An arginine on a strand of the protein component of bacterial ribonuclease P is the landmark of this site, with a helix on one side and further strands and loops on the other. The binder is a nanobody, numbered sequentially along its chain rather than by an antibody scheme. Every structure and every change in binding described here is predicted, not measured.

Target: MNPLKGNKKIDFLFEKGVRFSSEFVRCVFLKQETDELFYVVSVPKKSFPRAVDRNKIKRRLREILRKNDGVFKKNGFGWYMIIYTHSSFVDFDLLDKDVCSLFKK

Starting nanobody: QVQLVESGGGSVQAGGSLRLSCAASGNTSSILLTGWFRQAPGKEREGVAALFSIYDIPYYADSVKGRFTVSLDNAKNTVYLQMNSLKPEDTALYYCAAEGPRHVPTQGPFSAFDYWGQGTQVTVSA

Modelled complex:
């Protein structure tokens, strides 16, 4: 899973992407004609003013994404944004399970 | 569990300006998208402006581009709509709205708003 880069891609992702929700995260996905996954993770400053706390959550989300790329490949190839929307830390195993539930119907 | 309260509506002559405010309260931590909608008499409600808060990314209806600006004050949990160069066609009841938690996938900046204010009237005279 490769980093998604470029501010114009982020604008387009929010305009055209499909939004998914789970208990602790929101996901925005835009299908692309590619066989790769591109991602960006985000943690709002409003909920976590300290950079150390945001970076801790970002590292956990990136690990979960690498670990579960099969779940994302099954949903589709393209651009993914994962946004942490919970106001406190969540146990790693609980967050992992929650992210893997994003695309269940 | 989110309350939205609009203010700043009123009467103005064409070419004038107004600024609408939308104060949010309650459990606002999960709000990704806020927006402004308007409804003129005999017309369907239409999206005017929307804001994806975490990247401050605005979207506008074509009819208001270049005249209206949406912005957010995170410290006050308040979204603003600055309306310049107002026209009689802008006369409407303006609603603030916010996207809530959802269980189904959604698409686009003007879709799937769950929380709504009561509306504030904007009247533009020729």
């Amino acid at each position: 899973m490769n980093p998604l880069k470029g501010n114009k891609k982020i604008d387009f992702l929010f305009e055209k992407g499909v939004r998914f929700s789970s208990e602790f995260v929101r996901c925005v996905f835009l299908k692309q004609e590619t066989d790769e996954l591109f991602y960006v993770v985000s943690v709002p400053k409003k909920s976590f003013p300290r950079a150390v706390d945001r970076n801790k959550i970002k590292r956990r989300l990136r690990e979960i994404l690498r670990k579960n790329d099969g779940v994302f490949k099954k949903n589709g190839f393209g651009w993914y944004m994962i946004i942490y929307t919970h106001s406190s830390f969540v146990d790693f195993d609980l967050l992992d399970k929650d992210v893997c539930s994003l695309f269940k119907k | 569990q989110v309350q939205l309260v609009e203010s700043g509506g009123g009467s103005v002559q064409a070419g004038g300006s107004l600024r609408l405010s939308c104060a949010a309260s309650g459990n606002t931590s999960s709000i990704l998208l806020t927006g402004w909608f308007r409804q003129a008499p005999g017309k369907e409600r239409e999206g005017v402006a929307a804001l994806f808060s975490i990247y401050d990314i605005p979207y506008y209806a074509d009819s208001v581009k270049g005249r209206f600006t949406v912005s957010l004050d995170n410290a006050k949990n308040t979204v603003y709509l600055q309306m310049n160069s107002l026209k009689p066609e802008d006369t409407a009841l303006y609603y603030c709205a916010a996207e809530g938690p959802r269980h189904v996938p959604t698409q686009g900046p003007f879709s799937a708003f769950d929380y709504w204010g009561q509306g504030t009237q904007v009247t533009v005279s020729a």

The landmark is the target's R19, which meets the nanobody's CDR3 loop. CDR2 lies across the target helix bearing I10, D11, F14 and E15, while CDR1 reaches the target's I83. The starting nanobody is the first lead, and each variant is built on and compared with the current lead.

## Variant 1: L32I

The binder's L32, in CDR1, rests against the target's I83. Predicted binding improves after L32I, and this variant becomes the current lead. I32 keeps the I83 contact and adds the target's R26. Branching closer to the backbone may fit this surface better while preserving its nonpolar character.

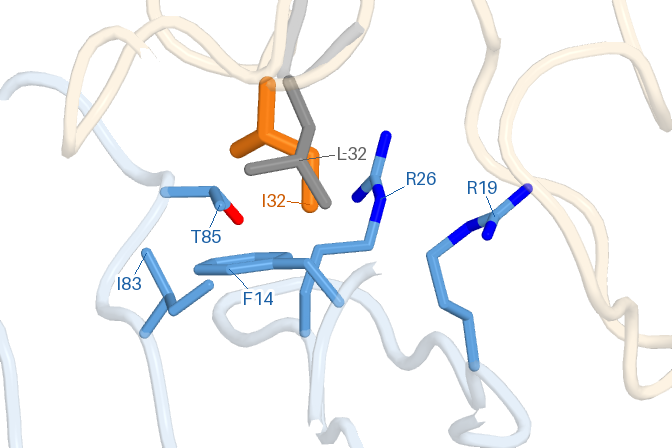
L32I near the target's R26 and I83, with the old side chain gray, the new one orange and target residues blue. Only one of the repeated predictions is pictured each time, with dashes for its possible hydrogen bonds; the text follows the consensus of the predictions, so the two can differ.

## Variant 2: E99L+G100E

In CDR3, E99 forms a salt bridge with the target's R19, and the backbone of G100 hydrogen-bonds to the target's R26. After E99L+G100E, the binder is predicted to bind far more loosely, so the lead stands. The variant has no reliable placement on the target. Losing the acid at 99 beside the arginines is a plausible cause, but so is putting glutamate at 100.

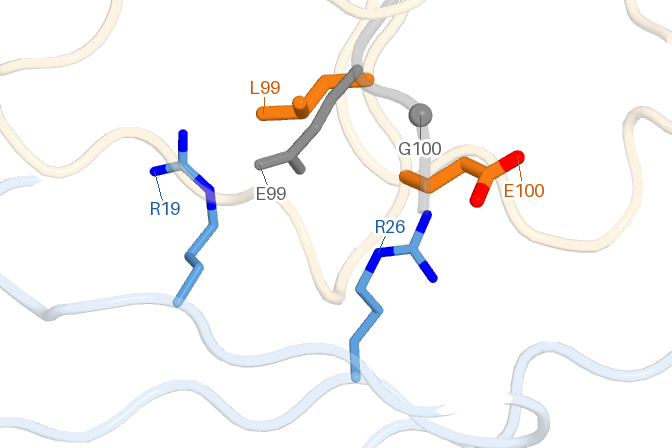
E99L+G100E laid onto the earlier design's pose, beside the target's R19 and R26.

## Variant 3: T106V

T106, in CDR3, pairs backbone to backbone with the target's R19. The T106V form is predicted to grip more tightly and becomes the current lead. The pairing survives, and the binder's R102 gains a similar one with the target's S21. Valine has threonine's branched shape without the hydroxyl, and may help CDR3 settle along the strand.

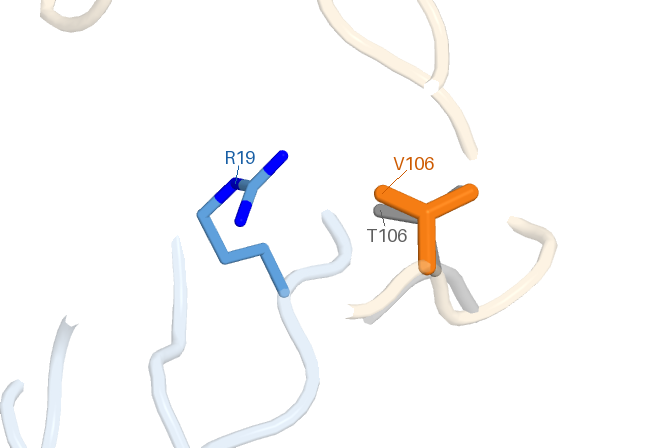
T106V beside the target's R19.

## Variant 4: F52L+E99D

F52, in CDR2, lies against the target's F14 and R19, while the binder's E99 now forms salt bridges with both R19 and R26. Modelled binding improves after F52L+E99D, and both edits carry forward.

L52 touches only F14, and D99 bridges only to R26. Elsewhere, the binder's L33 reaches F14 and its Y55 gains a hydrogen bond to the target's S42, though I54 and Y55 leave F14. Smaller side chains may let the loops reseat, but neither edit can be credited alone.

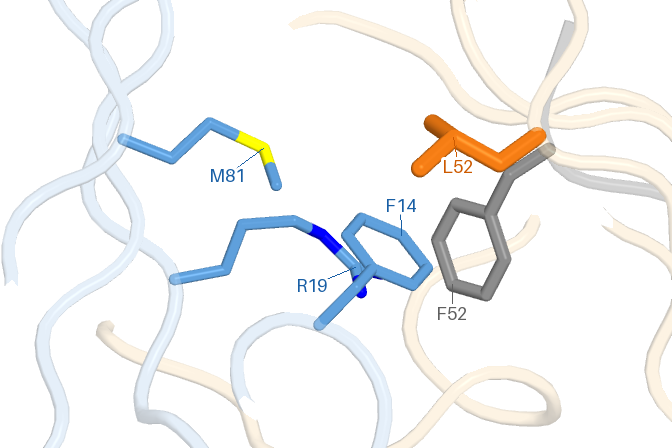
F52L near the target's F14, R19 and M81.

## Variant 5: S111G

The backbone of S111, in CDR3, hydrogen-bonds to the target's R19. After S111G, the binder is expected to bind more loosely, and the edit is dropped. G111 only grazes R19, although other CDR3 residues gain contacts. Glycine's flexibility may leave this stretch less well organized around the arginine.

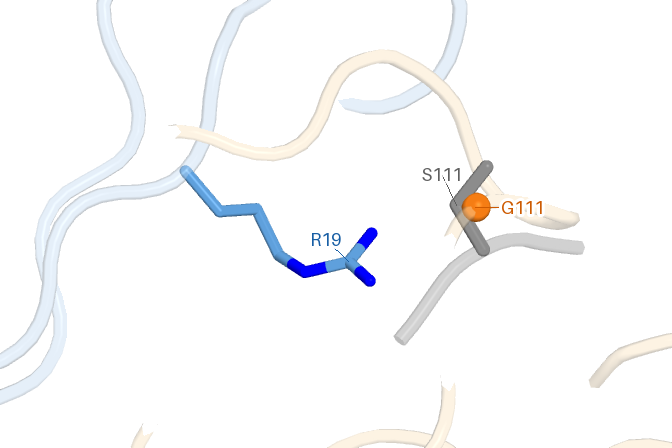
S111G beside the target's R19.

## Variant 6: I54Q

I54, in CDR2, nestles against the target's S42, V43, P44 and I83. The I54Q form is expected to grip less tightly, so isoleucine stays. Q54 hydrogen-bonds to S42 and to the backbone of the target's V43 and K45, but loses I83. Polar groups must shed water to bond at an interface, so the new bonds probably do not repay the lost nonpolar packing.

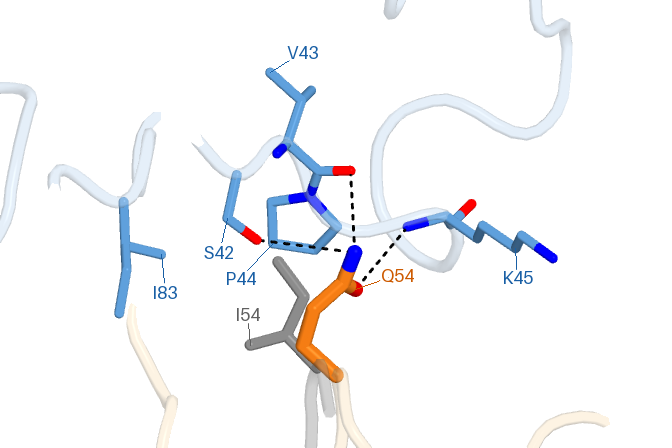
I54Q among the target's S42, V43, P44, K45 and I83.

## Variant 7: G100H+S111T

In CDR3, G100 now only brushes the target's R26, and S111 bonds through its backbone to the target's R19. Predicted binding improves after G100H+S111T, making this the current lead. H100 remains marginal, whereas T111 keeps the backbone bond and adds one from its side chain to R19. That makes threonine the more visible explanation, though histidine may contribute too.

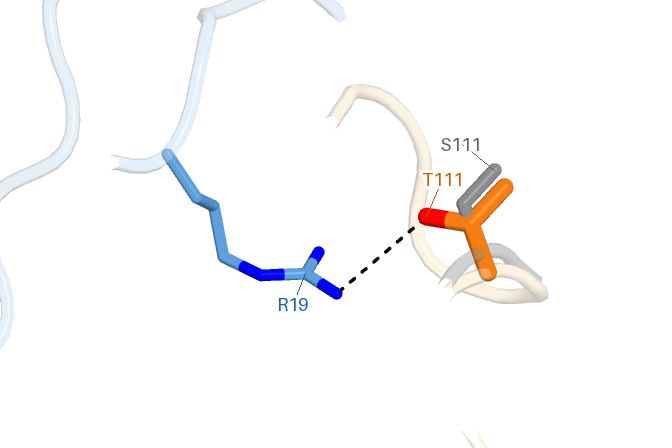
S111T beside the target's R19.

## Variant 8: S29G+Y59P

S29, in CDR1, touches the target's S87. Y59, in CDR2, lies on the target's D11, F14 and E15 and hydrogen-bonds to both the side chain and backbone of D11. After S29G+Y59P, the binder is predicted to bind far more loosely, and neither edit is kept. No dependable pose emerges. Proline removes the ring and hydroxyl and constrains the backbone, making it the likelier cause, though the edits are not separated.

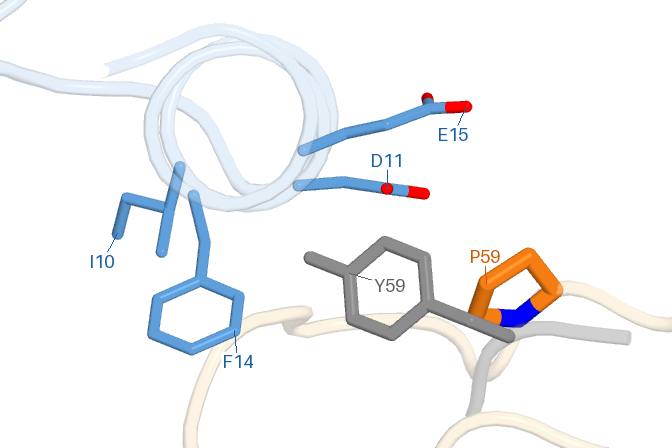
Y59P laid onto the earlier design's pose, near the target's D11, F14 and E15.

## Variant 9: T111G

The binder's T111 holds the target's R19 through both backbone and side chain. The T111G form is predicted to grip less tightly, and the lead is unchanged. This time glycine keeps the backbone bond, losing only the side-chain one. Together with S111G, this suggests that a small side chain here helps, by steadying the loop or bonding to R19.

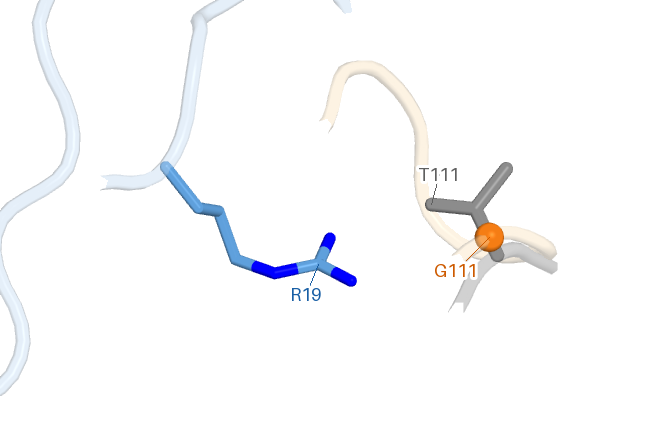
T111G beside the target's R19.

## Variant 10: T28P+Y55R

The backbone of T28, in CDR1, hydrogen-bonds to the target's K46. Y55, in CDR2, contacts the target's I10, S42 and M81, with a hydrogen bond to S42. Computed binding is about unchanged after T28P+Y55R, so the lead stays.

P28 has no lasting contact, but R55 still touches I10 and M81 and bonds to S42. Arginine's long stalk and polar tip may substitute for tyrosine, although opposing effects of the two edits could also cancel.

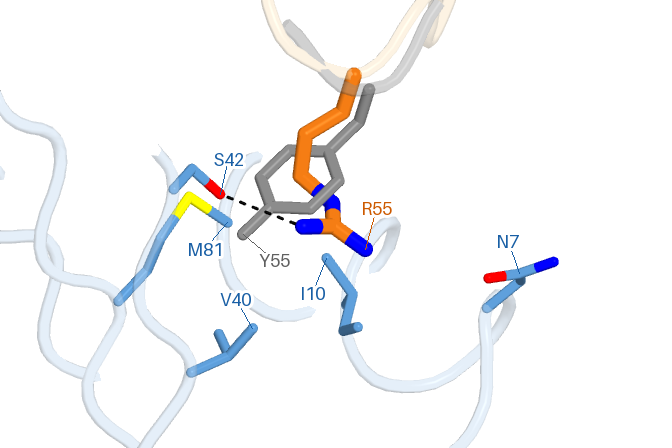
Y55R among the target's I10, S42 and M81.

## Variant 11: Y59W

The binder's Y59 covers D11, F14 and E15 on the target helix, bonding to D11's side chain and backbone. After Y59W, the binder is expected to bind far more loosely, and tyrosine is retained. W59 touches the same residues and still bonds to D11's side chain, but not to its backbone. The position of tyrosine's hydroxyl may be critical, or the larger ring may fit poorly.

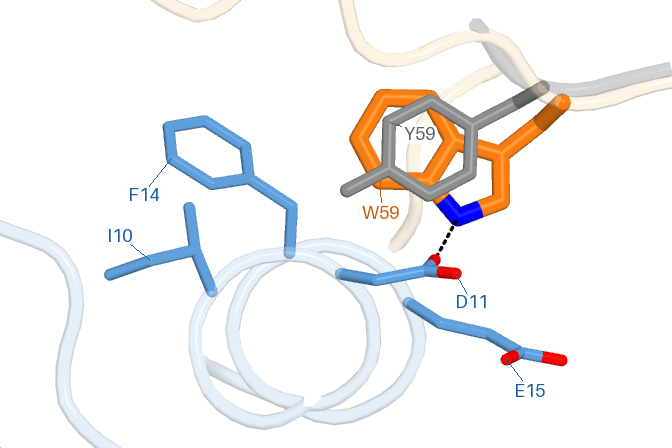
Y59W against the target's D11, F14 and E15.

## Variant 12: S30N

S30, in CDR1, hydrogen-bonds through its backbone to the target's R26. The S30N form is predicted to grip about as tightly and is not adopted. N30 keeps that bond and adds one to the target's T85, which may be worth little more than the bond to water it replaces.

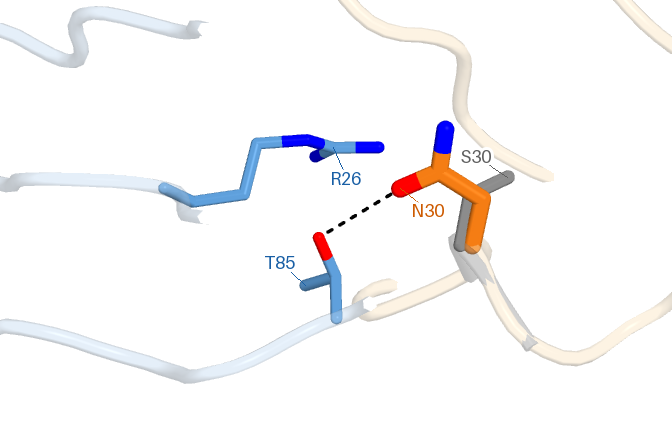
S30N near the target's R26 and T85.

## Variant 13: G108M

The backbone of G108, in CDR3, hydrogen-bonds to the target's R19. Predicted binding drops sharply after G108M, so glycine stays. M108 presses against the target's F14, G17 and R19 and pairs with G17's backbone, but the R19 bond is gone, and CDR1 loses contacts. The added bulk probably pushes the loop out of its close fit, despite the extra packing.

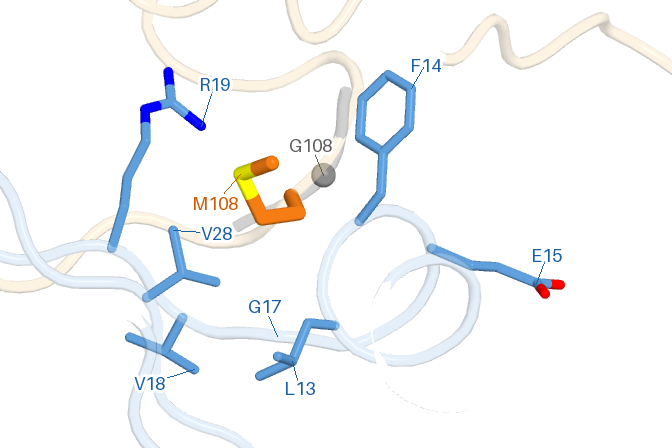
G108M near the target's F14, G17 and R19.

## Variant 14: L33M

L33, in CDR1, sits against the target's F14. After L33M, the binder is predicted to bind more loosely, and the edit is set aside. M33 also touches F14, so the contacts do not explain the difference. Methionine's more flexible chain may cost more to hold in place.

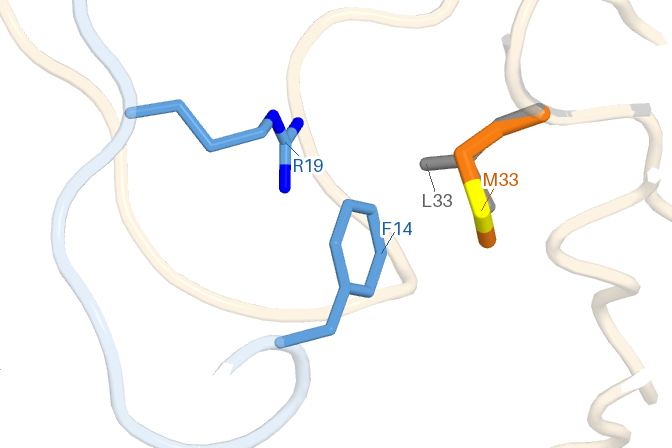
L33M near the target's F14 and R19.

## Variant 15: S29F

The binder's S29 touches S87 in a target loop. The S29F form is expected to grip about as tightly, leaving the lead in place. F29 contacts S87 and gains no other partner, suggesting room for a ring but no pocket to reward it.

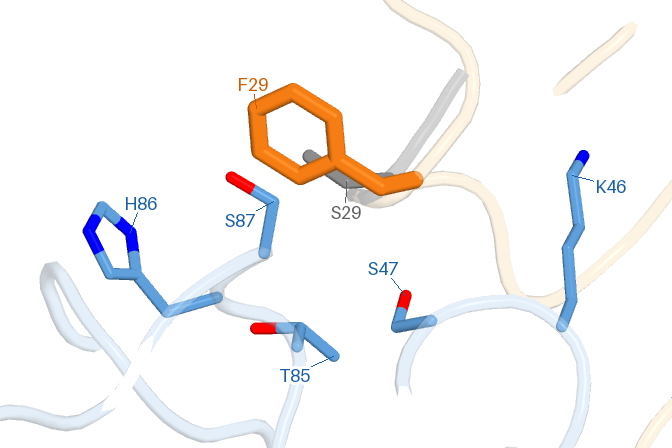
S29F near the target's K46, T85 and S87.

## Variant 16: T28V

The binder's T28 reaches the target's K46 through a backbone hydrogen bond. Modelled binding is about the same after T28V, and the lead stands. V28 hardly meets K46. As with T28P+Y55R, losing this bond has little apparent cost, so it probably contributes little.

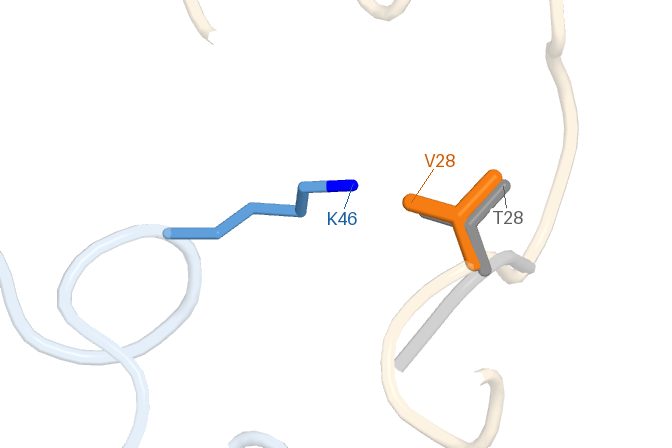
T28V beside the target's K46.

## Variant 17: V106W

In the current lead, V106 both pairs with the backbone of the target's R19 and packs against that residue. After V106W, the binder is expected to bind far more loosely, and valine is kept. W106 preserves the pairing but loses the packing, and farther away the binder's Y59 loses a bond to the target's D11. The large ring may unsettle a fit that compact, branched residues allow.

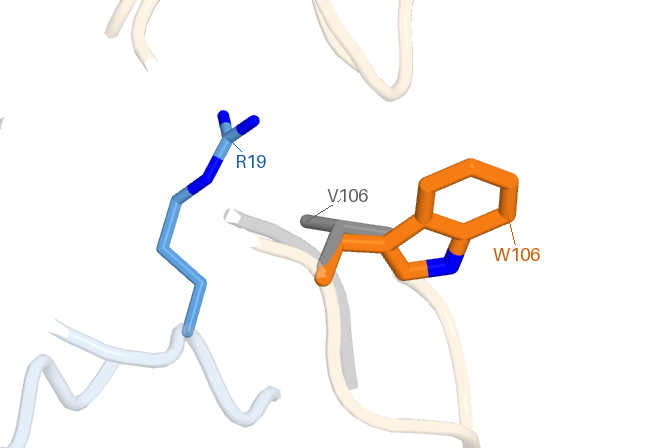
V106W beside the target's R19.

## What the predictions favor

The best design overall is variant 7, carrying L32I+F52L+E99D+G100H+T106V+S111T. It is predicted to bind far better than the starting nanobody, and its modelled interface is a confident one.

Final nanobody: QVQLVESGGGSVQAGGSLRLSCAASGNTSSIILTGWFRQAPGKEREGVAALLSIYDIPYYADSVKGRFTVSLDNAKNTVYLQMNSLKPEDTALYYCAADHPRHVPVQGPFTAFDYWGQGTQVTVSA

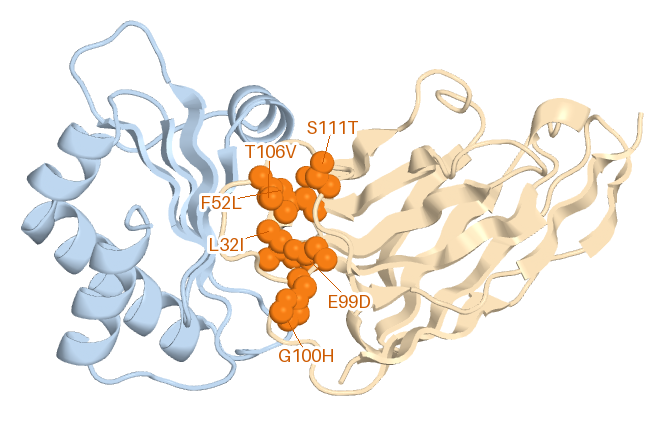
The whole final complex, with the target pale blue, the binder pale orange and side chains that differ from the start as orange spheres.

Around the target's R19, the predictions favor a close-fitting CDR3 that bonds through its backbone, with compact valine at 106, glycine at 108 and threonine at 111. Beside the target's R26, they favor keeping an acid at binder position 99, although that position was never edited alone.

On the target helix, they favor tyrosine at binder position 59, bonding to D11 and covering F14 and E15. Aliphatic side chains suit the nonpolar surface from the target's F14 across to I83 and P44: isoleucine at 32 and 54, and leucine at 33 and 52, the last adopted only as part of a pair. Binder position 55 appears to accept a long side chain that can lie on the target's I10 and M81 while bonding to S42. Binder positions 28 to 30 tolerate several substitutions without predicted gain.

The edits to avoid are bulk at 106 or 108, glycine at 111, methionine at 33, glutamine at 54 and tryptophan or, probably, proline at 59. At this site, added contacts alone are a poor guide to predicted binding, and the preferred edits are mostly modest changes in side-chain shape.